Editing a minibinder against an archaeal sigma factor domain protein

The target is an archaeal protein annotated as containing an RNA polymerase sigma factor 70 region 4 type 2 domain. Its site is a short strand and the largely hydrophobic surface of the neighbouring helices.

Target sequence: MANRKREREQGKNDSKATAMQQSAEILLPTHIFQDRQVSVLEAISEFMKDSMGLTYHEIAVMLNRDDRTIWTCYNRAREKRKK

Starting binder, 73 residues: MSTMAEILAKFREANERIKKNPGQIIAVDVNQGKKFLLKIYKDIKKVLGGPPNELLEEAEAELEAEEEEEEES

In silico complex, binder last:
């Protein structure tokens, strides 16, 4: 695990403990973005809803987007993948 | 109604599934807010090395729409 944080080093405080507490990261497999027909937001919305089980609202809150935007992106991704 | 802790638990479960099949991944801090997509876009460009024309245009359009919504809202 890269323990790079804002503070490079200098005195070696308990940054590792802080980094573990900040393990609120999303791991996104890059293959969801390789489909040229699906946008970044669309791929993320689809992945978060179908793979993570989040609702449109939860996704919108996490991405700081409007619920309607997430709904649209999800549906556009689903239509593109049905093809 | 989900709290942040419940949402993070769902992220944790999904992360474990991704770790079982560890292809190339992008790790993004969920606290990025409006910069979330920009960070992902930059990482996709660096990792995939290809110019995703449709991804690029939509990412830029999403950023511009976000700025306009902030102004309109």
């Amino acid at each position: 695990m890269a323990n790079r944080k804002r503070e490079r080093e200098q005195g070696k405080n308990d940054s590792k403990a802080t980094a573990m507490q900040q393990s609120a990261e999303i791991l996104l497999p890059t293959h969801i973005f390789q489909d040229r027909q699906v946008s970044v937001l669309e791929a993320i919305s689809e992945f978060m809803k179908d793979s993570m089980g989040l609702t449109y609202h939860e996704i919108a809150v996490m991405l700081n987007r409007d619920d309607r935007t997430i709904w649209t992106c999800y549906n556009r991704a689903r239509e593109k993948r049905k093809k | 109604m989900s709290t942040m802790a419940e949402i993070l638990a769902k992220f944790r479960e999904a992360n474990e599934r991704i770790k079982k099949n560890p292809g190339q991944i992008i790790a993004v801090d969920v606290n990025q807010g409006k910069k979330f997509l920009l960070k992902i876009y930059k990482d996709i460009k660096k990792v995939l090395g290809g110019p995703p024309n449709e991804l690029l245009e939509e990412a830029e359009a999403e950023l511009e729409a976000e700025e306009e919504e902030e102004e309109e809202s």

The binder has three helices and a strand that pairs with the target's. Each round edits the best design so far, called the parent sequence. All structures and binding outcomes here are computed, not measured.

Round 1. F36I+P52K+L55E. Binder Phe36 packs against target Ile26, Ile44 and Leu63, Leu55 rests on target Ser39, and Pro52 has no lasting contact. The combination probably improves binding greatly and becomes the parent sequence. Ile36 keeps only target Leu63, while Lys52 hydrogen-bonds to the target backbone at Asp35 and Val38, and Glu55 at Val40. Polar side chains plausibly suit this exposed backbone, though no edit can be credited alone.

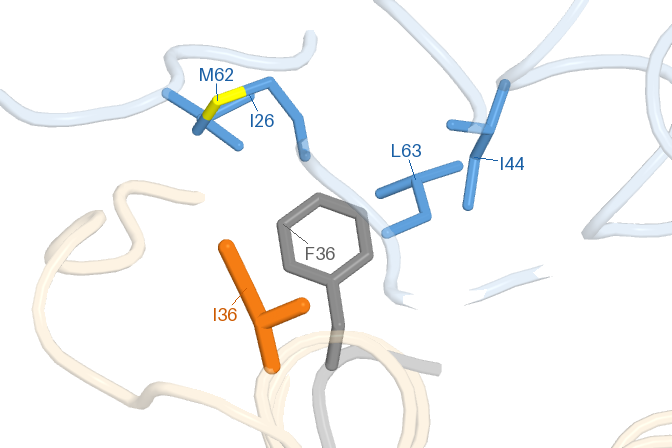
F36I beside target Ile26, Ile44, Met62 and Leu63, with the old side chain gray, the new one orange and target residues blue. Throughout, dashed lines are the polar contacts of just the one model drawn; a bond that most other predictions lack is treated as absent in the text.

Round 2. M1S+I26T+V28P+L56V. Binder Ile26 and Val28 pair backbones with target Leu28 and Ile26, respectively. Leu56 touches target Val40, and Met1 is free. For these edits, the model expects binding to fall sharply, so the parent sequence stays. No reliable pose emerges. Proline lacks a backbone NH, so disrupted strand pairing is a reasonable suspect.

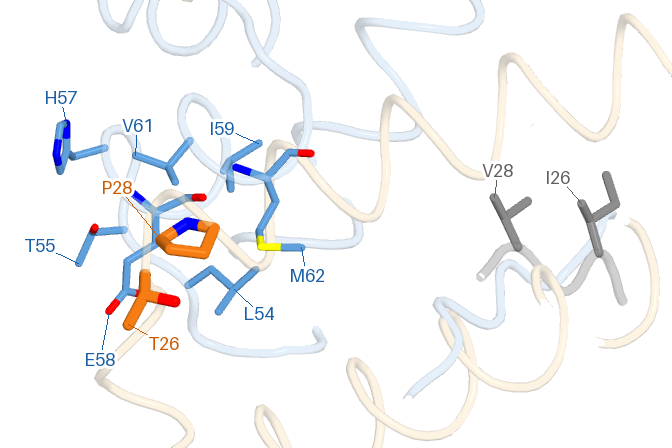
I26T and V28P overlaid on the parent's pose, with target Leu54, Glu58, Val61 and Met62.

Round 3. I7M+A27E+K34V+E70F. Binder Ile7 lies against target Glu58 and Met62, Ala27 grazes the target strand, Lys34 meets target Asn64, and Glu70 is free. Where these edits are made, predicted affinity drops steeply, and they are discarded. The model cannot place the binder with confidence. Glu27 might be repelled by target Glu25, but that is conjecture.

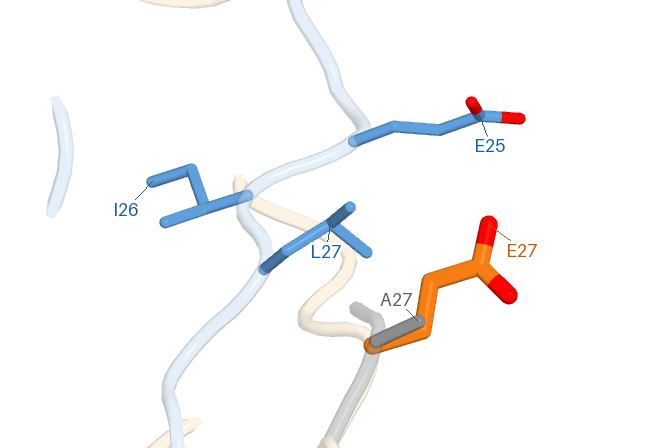
A27E with target Glu25, Ile26 and Leu27.

Round 4. I25F+I40L+E70D. Binder Ile25 packs against target Leu27, Ile40 brushes target Leu28, Ile44 and Leu63, and Glu70 has no partner. This set probably impairs binding badly and is dropped. Phe25 still meets target Leu27, and Leu40 now packs against target Leu28 and Ile44. These contacts do not account for the loss.

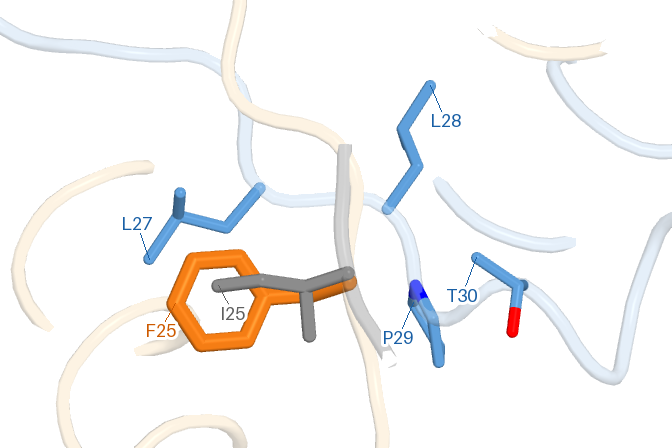
I25F with target Leu27, Leu28, Pro29 and Thr30.

Round 5. M1S+F11V+N21E+D29A. Binder Phe11 reaches target Ile26, Met48, Met52, Leu54 and Met62. Asp29 skims target Ala24 and Glu25, while Met1 and Asn21 are free. For this set, the model expects binding to rise substantially, and it becomes the parent sequence. Val11 touches only target Ile26, and binder Asn15 regains a hydrogen bond to the target Leu27 backbone, lost in round 1. Valine may let the helix settle closer, or Ala29 may relieve repulsion from target Glu25; the round cannot separate these.

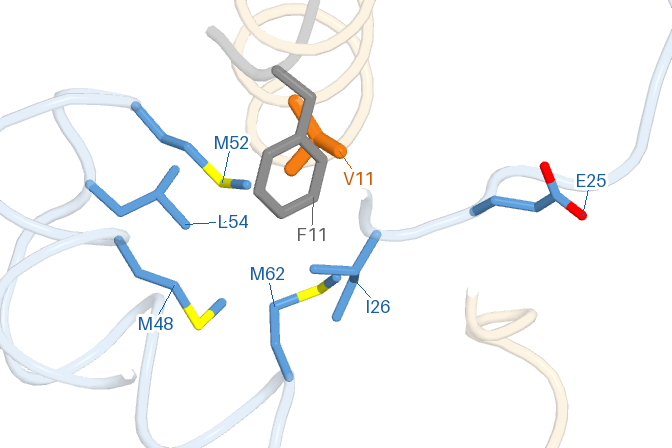
F11V among target Ile26, Met48, Met52, Leu54 and Met62.

Round 6. I7H+N15I+V30L+K34N. Binder Ile7 touches target Glu58 and Met62, and Asn15 hydrogen-bonds to the target strand's backbone. Val30 pairs with target Ala24 and nestles against target Glu25, Ile26 and Met62, while Lys34 bonds through its backbone to target Asn64. With these edits, modelled affinity plunges, and the parent sequence stands. The pose is uncertain. Isoleucine cannot supply asparagine's side-chain hydrogen bonds, and Leu30 may crowd its niche.

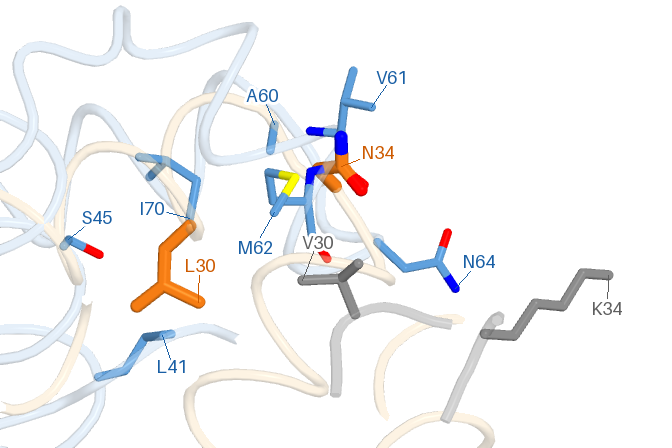
V30L and K34N overlaid on the parent's pose, with target Val61, Met62 and Asn64.

Round 7. N15L+V47Q+L48I+E55S. Binder Asn15 bonds to the backbone of target Glu25 and Leu27, and Glu55 to that of target Val40. Leu48 covers target Thr30 and Phe33, and Val47 grazes target Thr30. The edits probably weaken binding severely and are not kept. No dependable pose forms. Again, a hydrophobic residue at binder position 15 may leave the target's backbone groups unsatisfied.

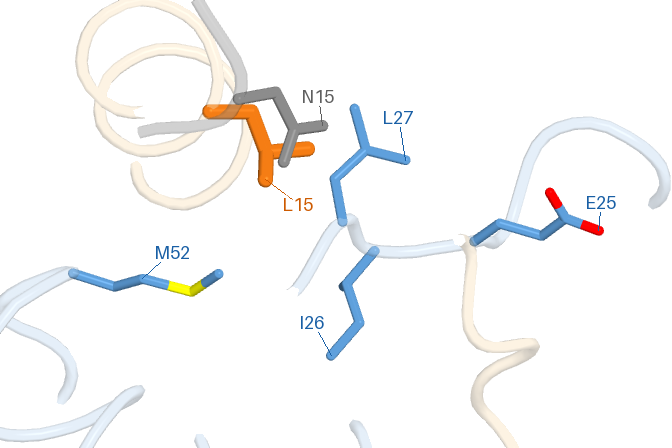
N15L with target Glu25, Ile26, Leu27 and Met52.

Round 8. N15D+I44L+L48S. Binder Asn15 holds the target strand, Ile44 touches target Phe33, and Leu48 touches target Thr30 and Phe33. Here the model expects binding to fall a long way, so nothing carries forward. Leu44 keeps its contact, Ser48 loses both of its predecessor's, and Asp15 rests on target Leu27 without hydrogen bonds. Aspartate has asparagine's shape but cannot donate a hydrogen bond, suggesting that the amide matters.

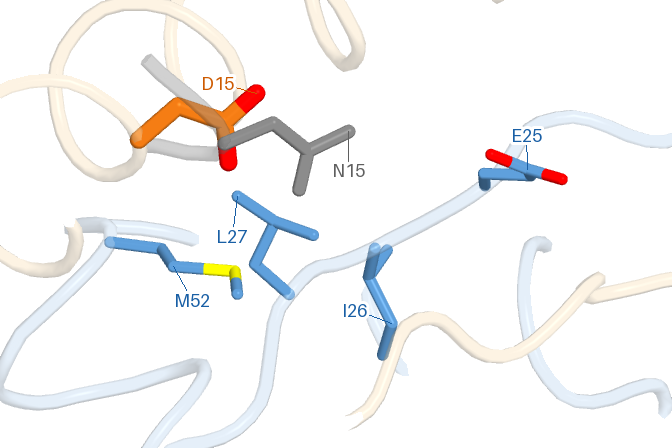
N15D with target Glu25, Ile26, Leu27 and Met52.

Round 9. I26T+V28P+V47Q. Binder Ile26 and Val28 pair with target Leu28 and Ile26, and Val47 lightly meets target Thr30. Where these edits are made, computed affinity slips far, and the parent sequence remains. The strand shifts register: binder Ile25 now pairs with target Leu28, and Gly23 replaces Gln24 opposite target Thr30. Pro28 hardly reaches the target, consistent with proline breaking the original pairing.

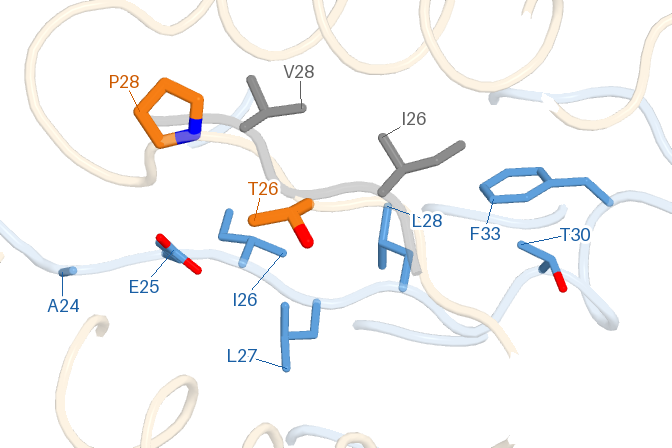
I26T and V28P along target Ala24 to Leu28, with Thr30 and Phe33.

Round 10. Q24A+I26T+G33R. Binder Gln24 hydrogen-bonds to target Thr30, Ile26 packs against that residue while pairing with target Leu28, and Gly33 skims target Asn64. The trio probably impairs binding heavily and is set aside. The model finds no convincing pose. Smaller side chains may give target Thr30 too little cover, or the loop may need glycine's flexibility.

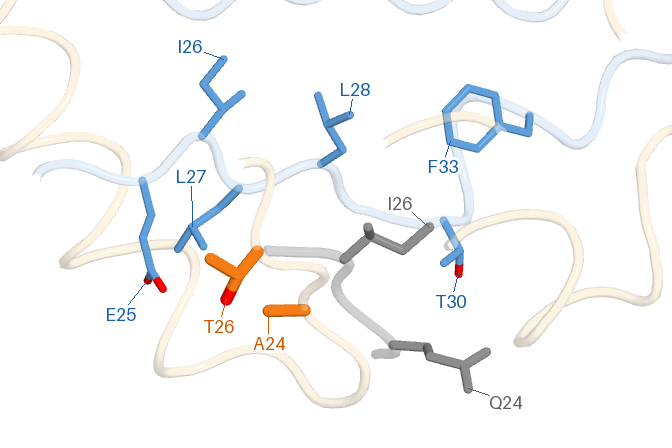
I26T and Q24A overlaid on the parent's pose, with target Leu27, Leu28, Thr30 and Phe33.

Round 11. L8R+A14L+I18L+Q24R. Binder Leu8 touches target Ala24 and Met62, Ala14 touches target Met52, Ile18 meets target Leu27, Pro29 and Phe47, and Gln24 holds target Thr30. For these edits, the model expects a steep fall in binding, and the parent sequence is retained. Placement is unreliable. Arg8 brings charge to a hydrophobic patch and Leu14 adds bulk, either of which could unseat the first helix.

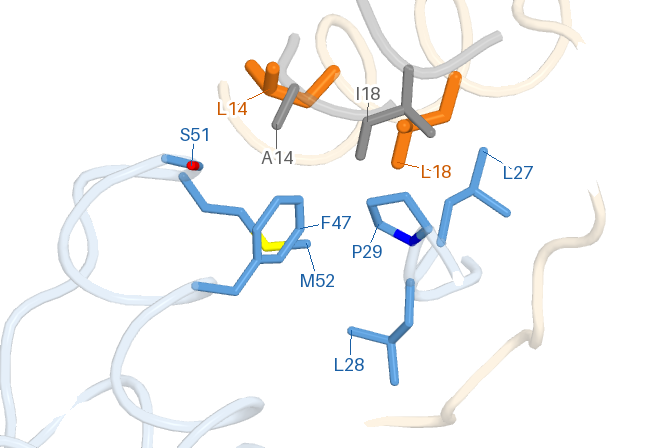
I18L and A14L overlaid on the parent's pose, with target Leu27, Pro29, Phe47 and Met52.

Round 12. Q24T+I25F+E55S. Binder Gln24 bonds to target Thr30, Ile25 rests on target Leu27, and Glu55 engages target Ser39 and Val40. With this combination, predicted affinity slips, and it is not adopted. Thr24 keeps the backbone bonds and adds a side-chain bond to target Thr30, and Phe25 stays on target Leu27. Ser55 loses touch, however, and binder Lys52 releases target Val38 and Val40, so a looser third helix may be responsible.

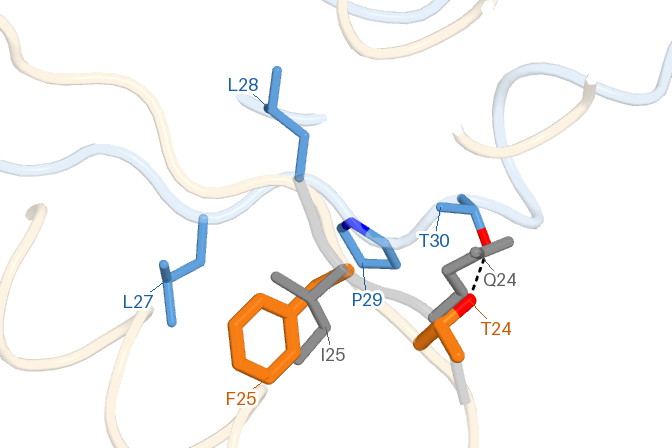
Q24T and I25F with target Leu27, Leu28, Pro29 and Thr30.

Round 13. Q24F+A29P+L37I. Binder Gln24 grips target Thr30, Ala29 grazes target Ala24 and Glu25, and Leu37 packs against target Leu41, Leu63 and Arg65. The set probably impairs binding greatly and is dropped. Phe24 makes no hydrogen bonds, Pro29 and Ile37 scarcely contact the target, and binder Val30 loses packing against target Ala24 and Glu25. The strand appears to loosen at both ends.

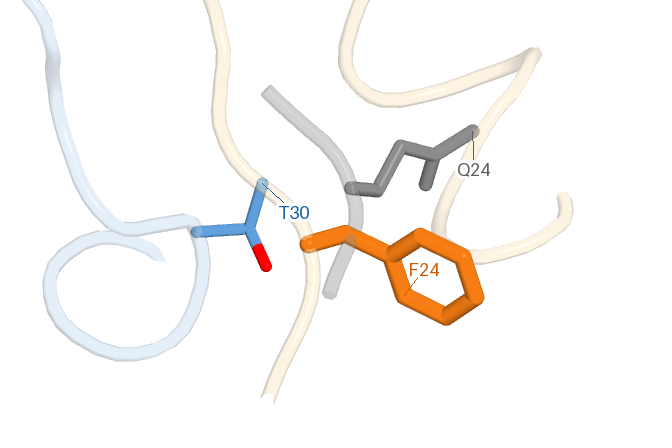
Q24F beside target Thr30.

Round 14. A27V+V28P+K34R+D43K. Binder Ala27 brushes the target strand, Val28 pairs with target Ile26, Lys34 holds target Asn64, and Asp43 is free. For this set, the model expects binding to fall, leaving the parent sequence in place. Val27 takes over the pairing with target Ile26 as the register slides, and Arg34 touches target Asn64 without the hydrogen bond. The substitute pairing may partly compensate for the proline.

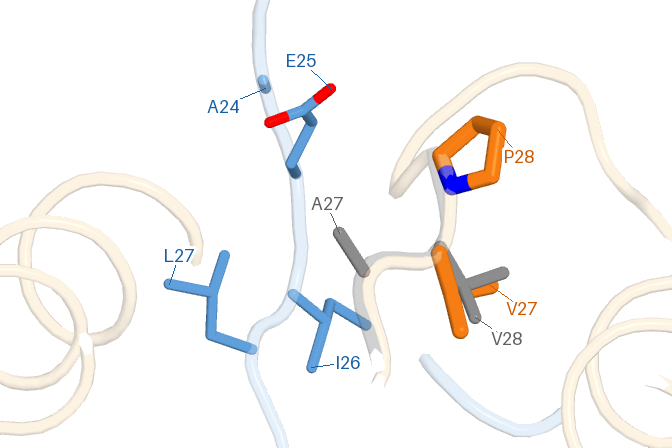
A27V and V28P opposite target Ala24, Glu25, Ile26 and Leu27.

Round 15. K10F+K52W+L56W. Binder Lys10 forms a salt bridge with target Glu58 and touches target Leu54. Lys52 bonds to the target Val38 backbone and, like Leu56, packs against target Val40. Where these edits are made, modelled affinity drops sharply, and they are discarded. Phe10 keeps target Leu54, Trp52 meets target Phe33 and Arg36, and Trp56 keeps target Val40. Both lysines' polar links vanish, as does binder Glu55's hydrogen bond, and aromatic packing seemingly cannot replace them.

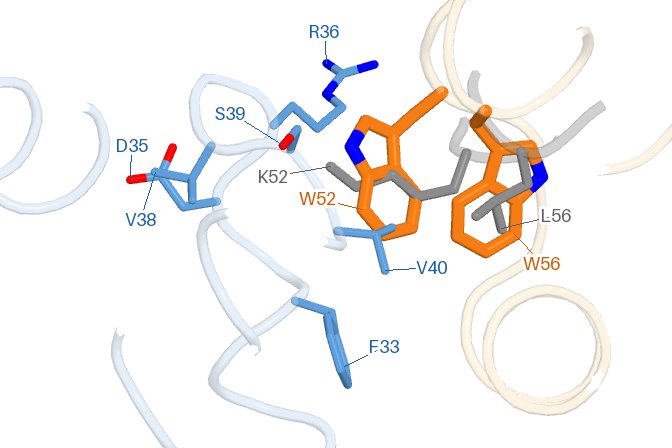
K52W and L56W with target Phe33, Arg36, Val38 and Val40.

Round 16. L8Y+Q24F+I26D+E55L. Binder Leu8 touches target Ala24 and Met62, Gln24 and Ile26 pair with target Thr30 and Leu28, and Glu55 bonds to target Val40. These edits probably weaken binding greatly and are not kept. The pose moves: Tyr8 retains only target Met62, Phe24 meets target Leu27, Leu55 meets target Arg36, and Asp26 is left unpaired. Aspartate, charged and a poor strand former, likely fits badly here.

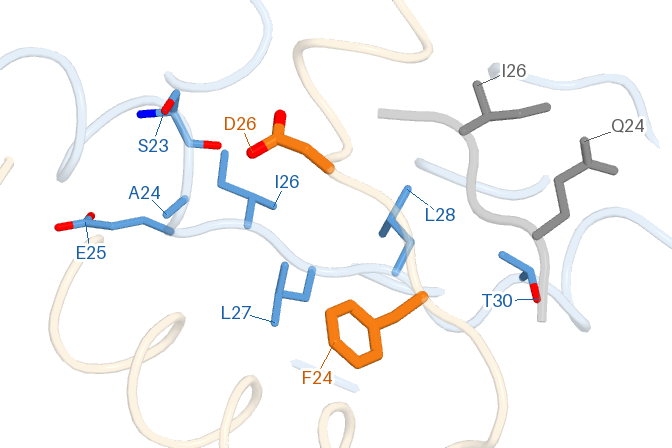
I26D and Q24F with target Ser23 to Leu28 and Thr30, the old binder overlaid on the new pose.

Round 17. L8W+V28W+K34Y. Binder Leu8 rests on target Ala24 and Met62, Val28 pairs with target Ile26, and Lys34 holds target Asn64. For these edits, the model expects binding to fall markedly, so the parent sequence stays. Trp8 extends its packing to target Glu25 and Ile26, but Trp28 and Tyr34 make only glancing contact. The pose and strand register shift, perhaps to accommodate the bulky rings.

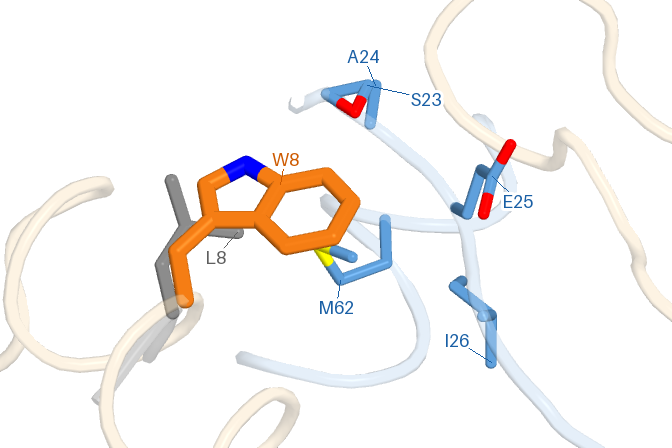
L8W with target Ser23, Ala24, Glu25, Ile26 and Met62.

The best design comes from round 5 and carries M1S+F11V+N21E+D29A+F36I+P52K+L55E. It is predicted to bind far better than the start, with a confidently modelled interface.

Final sequence: SSTMAEILAKVREANERIKKEPGQIIAVAVNQGKKILLKIYKDIKKVLGGPKNEELEEAEAELEAEEEEEEES

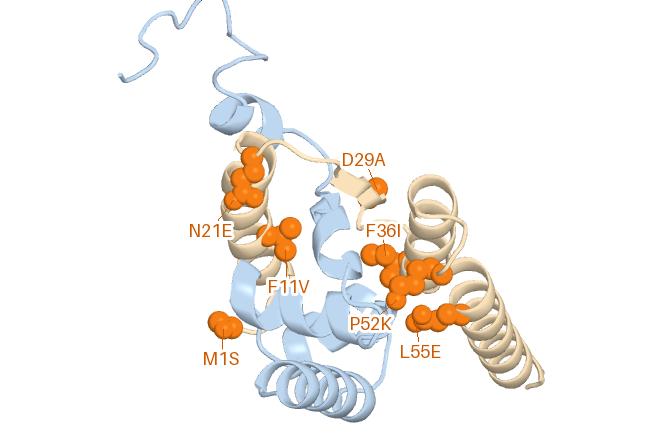
The final complex, with the target pale blue, the binder pale orange and side chains that differ from the start as orange spheres.

Because edits always come in groups, preferences at single positions are inferences. The predictions favor a binder strand held in register, with Gln24, Ile26, Val28 and Val30 pairing with target Thr30, Leu28, Ile26 and Ala24, respectively. Alongside it, binder position 15 appears to need asparagine's amide to bond to the target backbone.

For the hydrophobic surface, the predictions favor modest aliphatic side chains: binder Ile7, Leu8, Val11, Ala14 and Ile18 on the first helix, and Ile36, Leu37, Ile44 and Leu48 on the second. At the edges they favor long, charged ones, with binder Lys10 facing target Glu58, and Lys52 and Glu55 reaching the target backbone at Val38 and Val40. They disfavor proline in the binder strand, polar replacements for its Ile26, charge or extra bulk at position 8, and trading polar links for aromatic rings.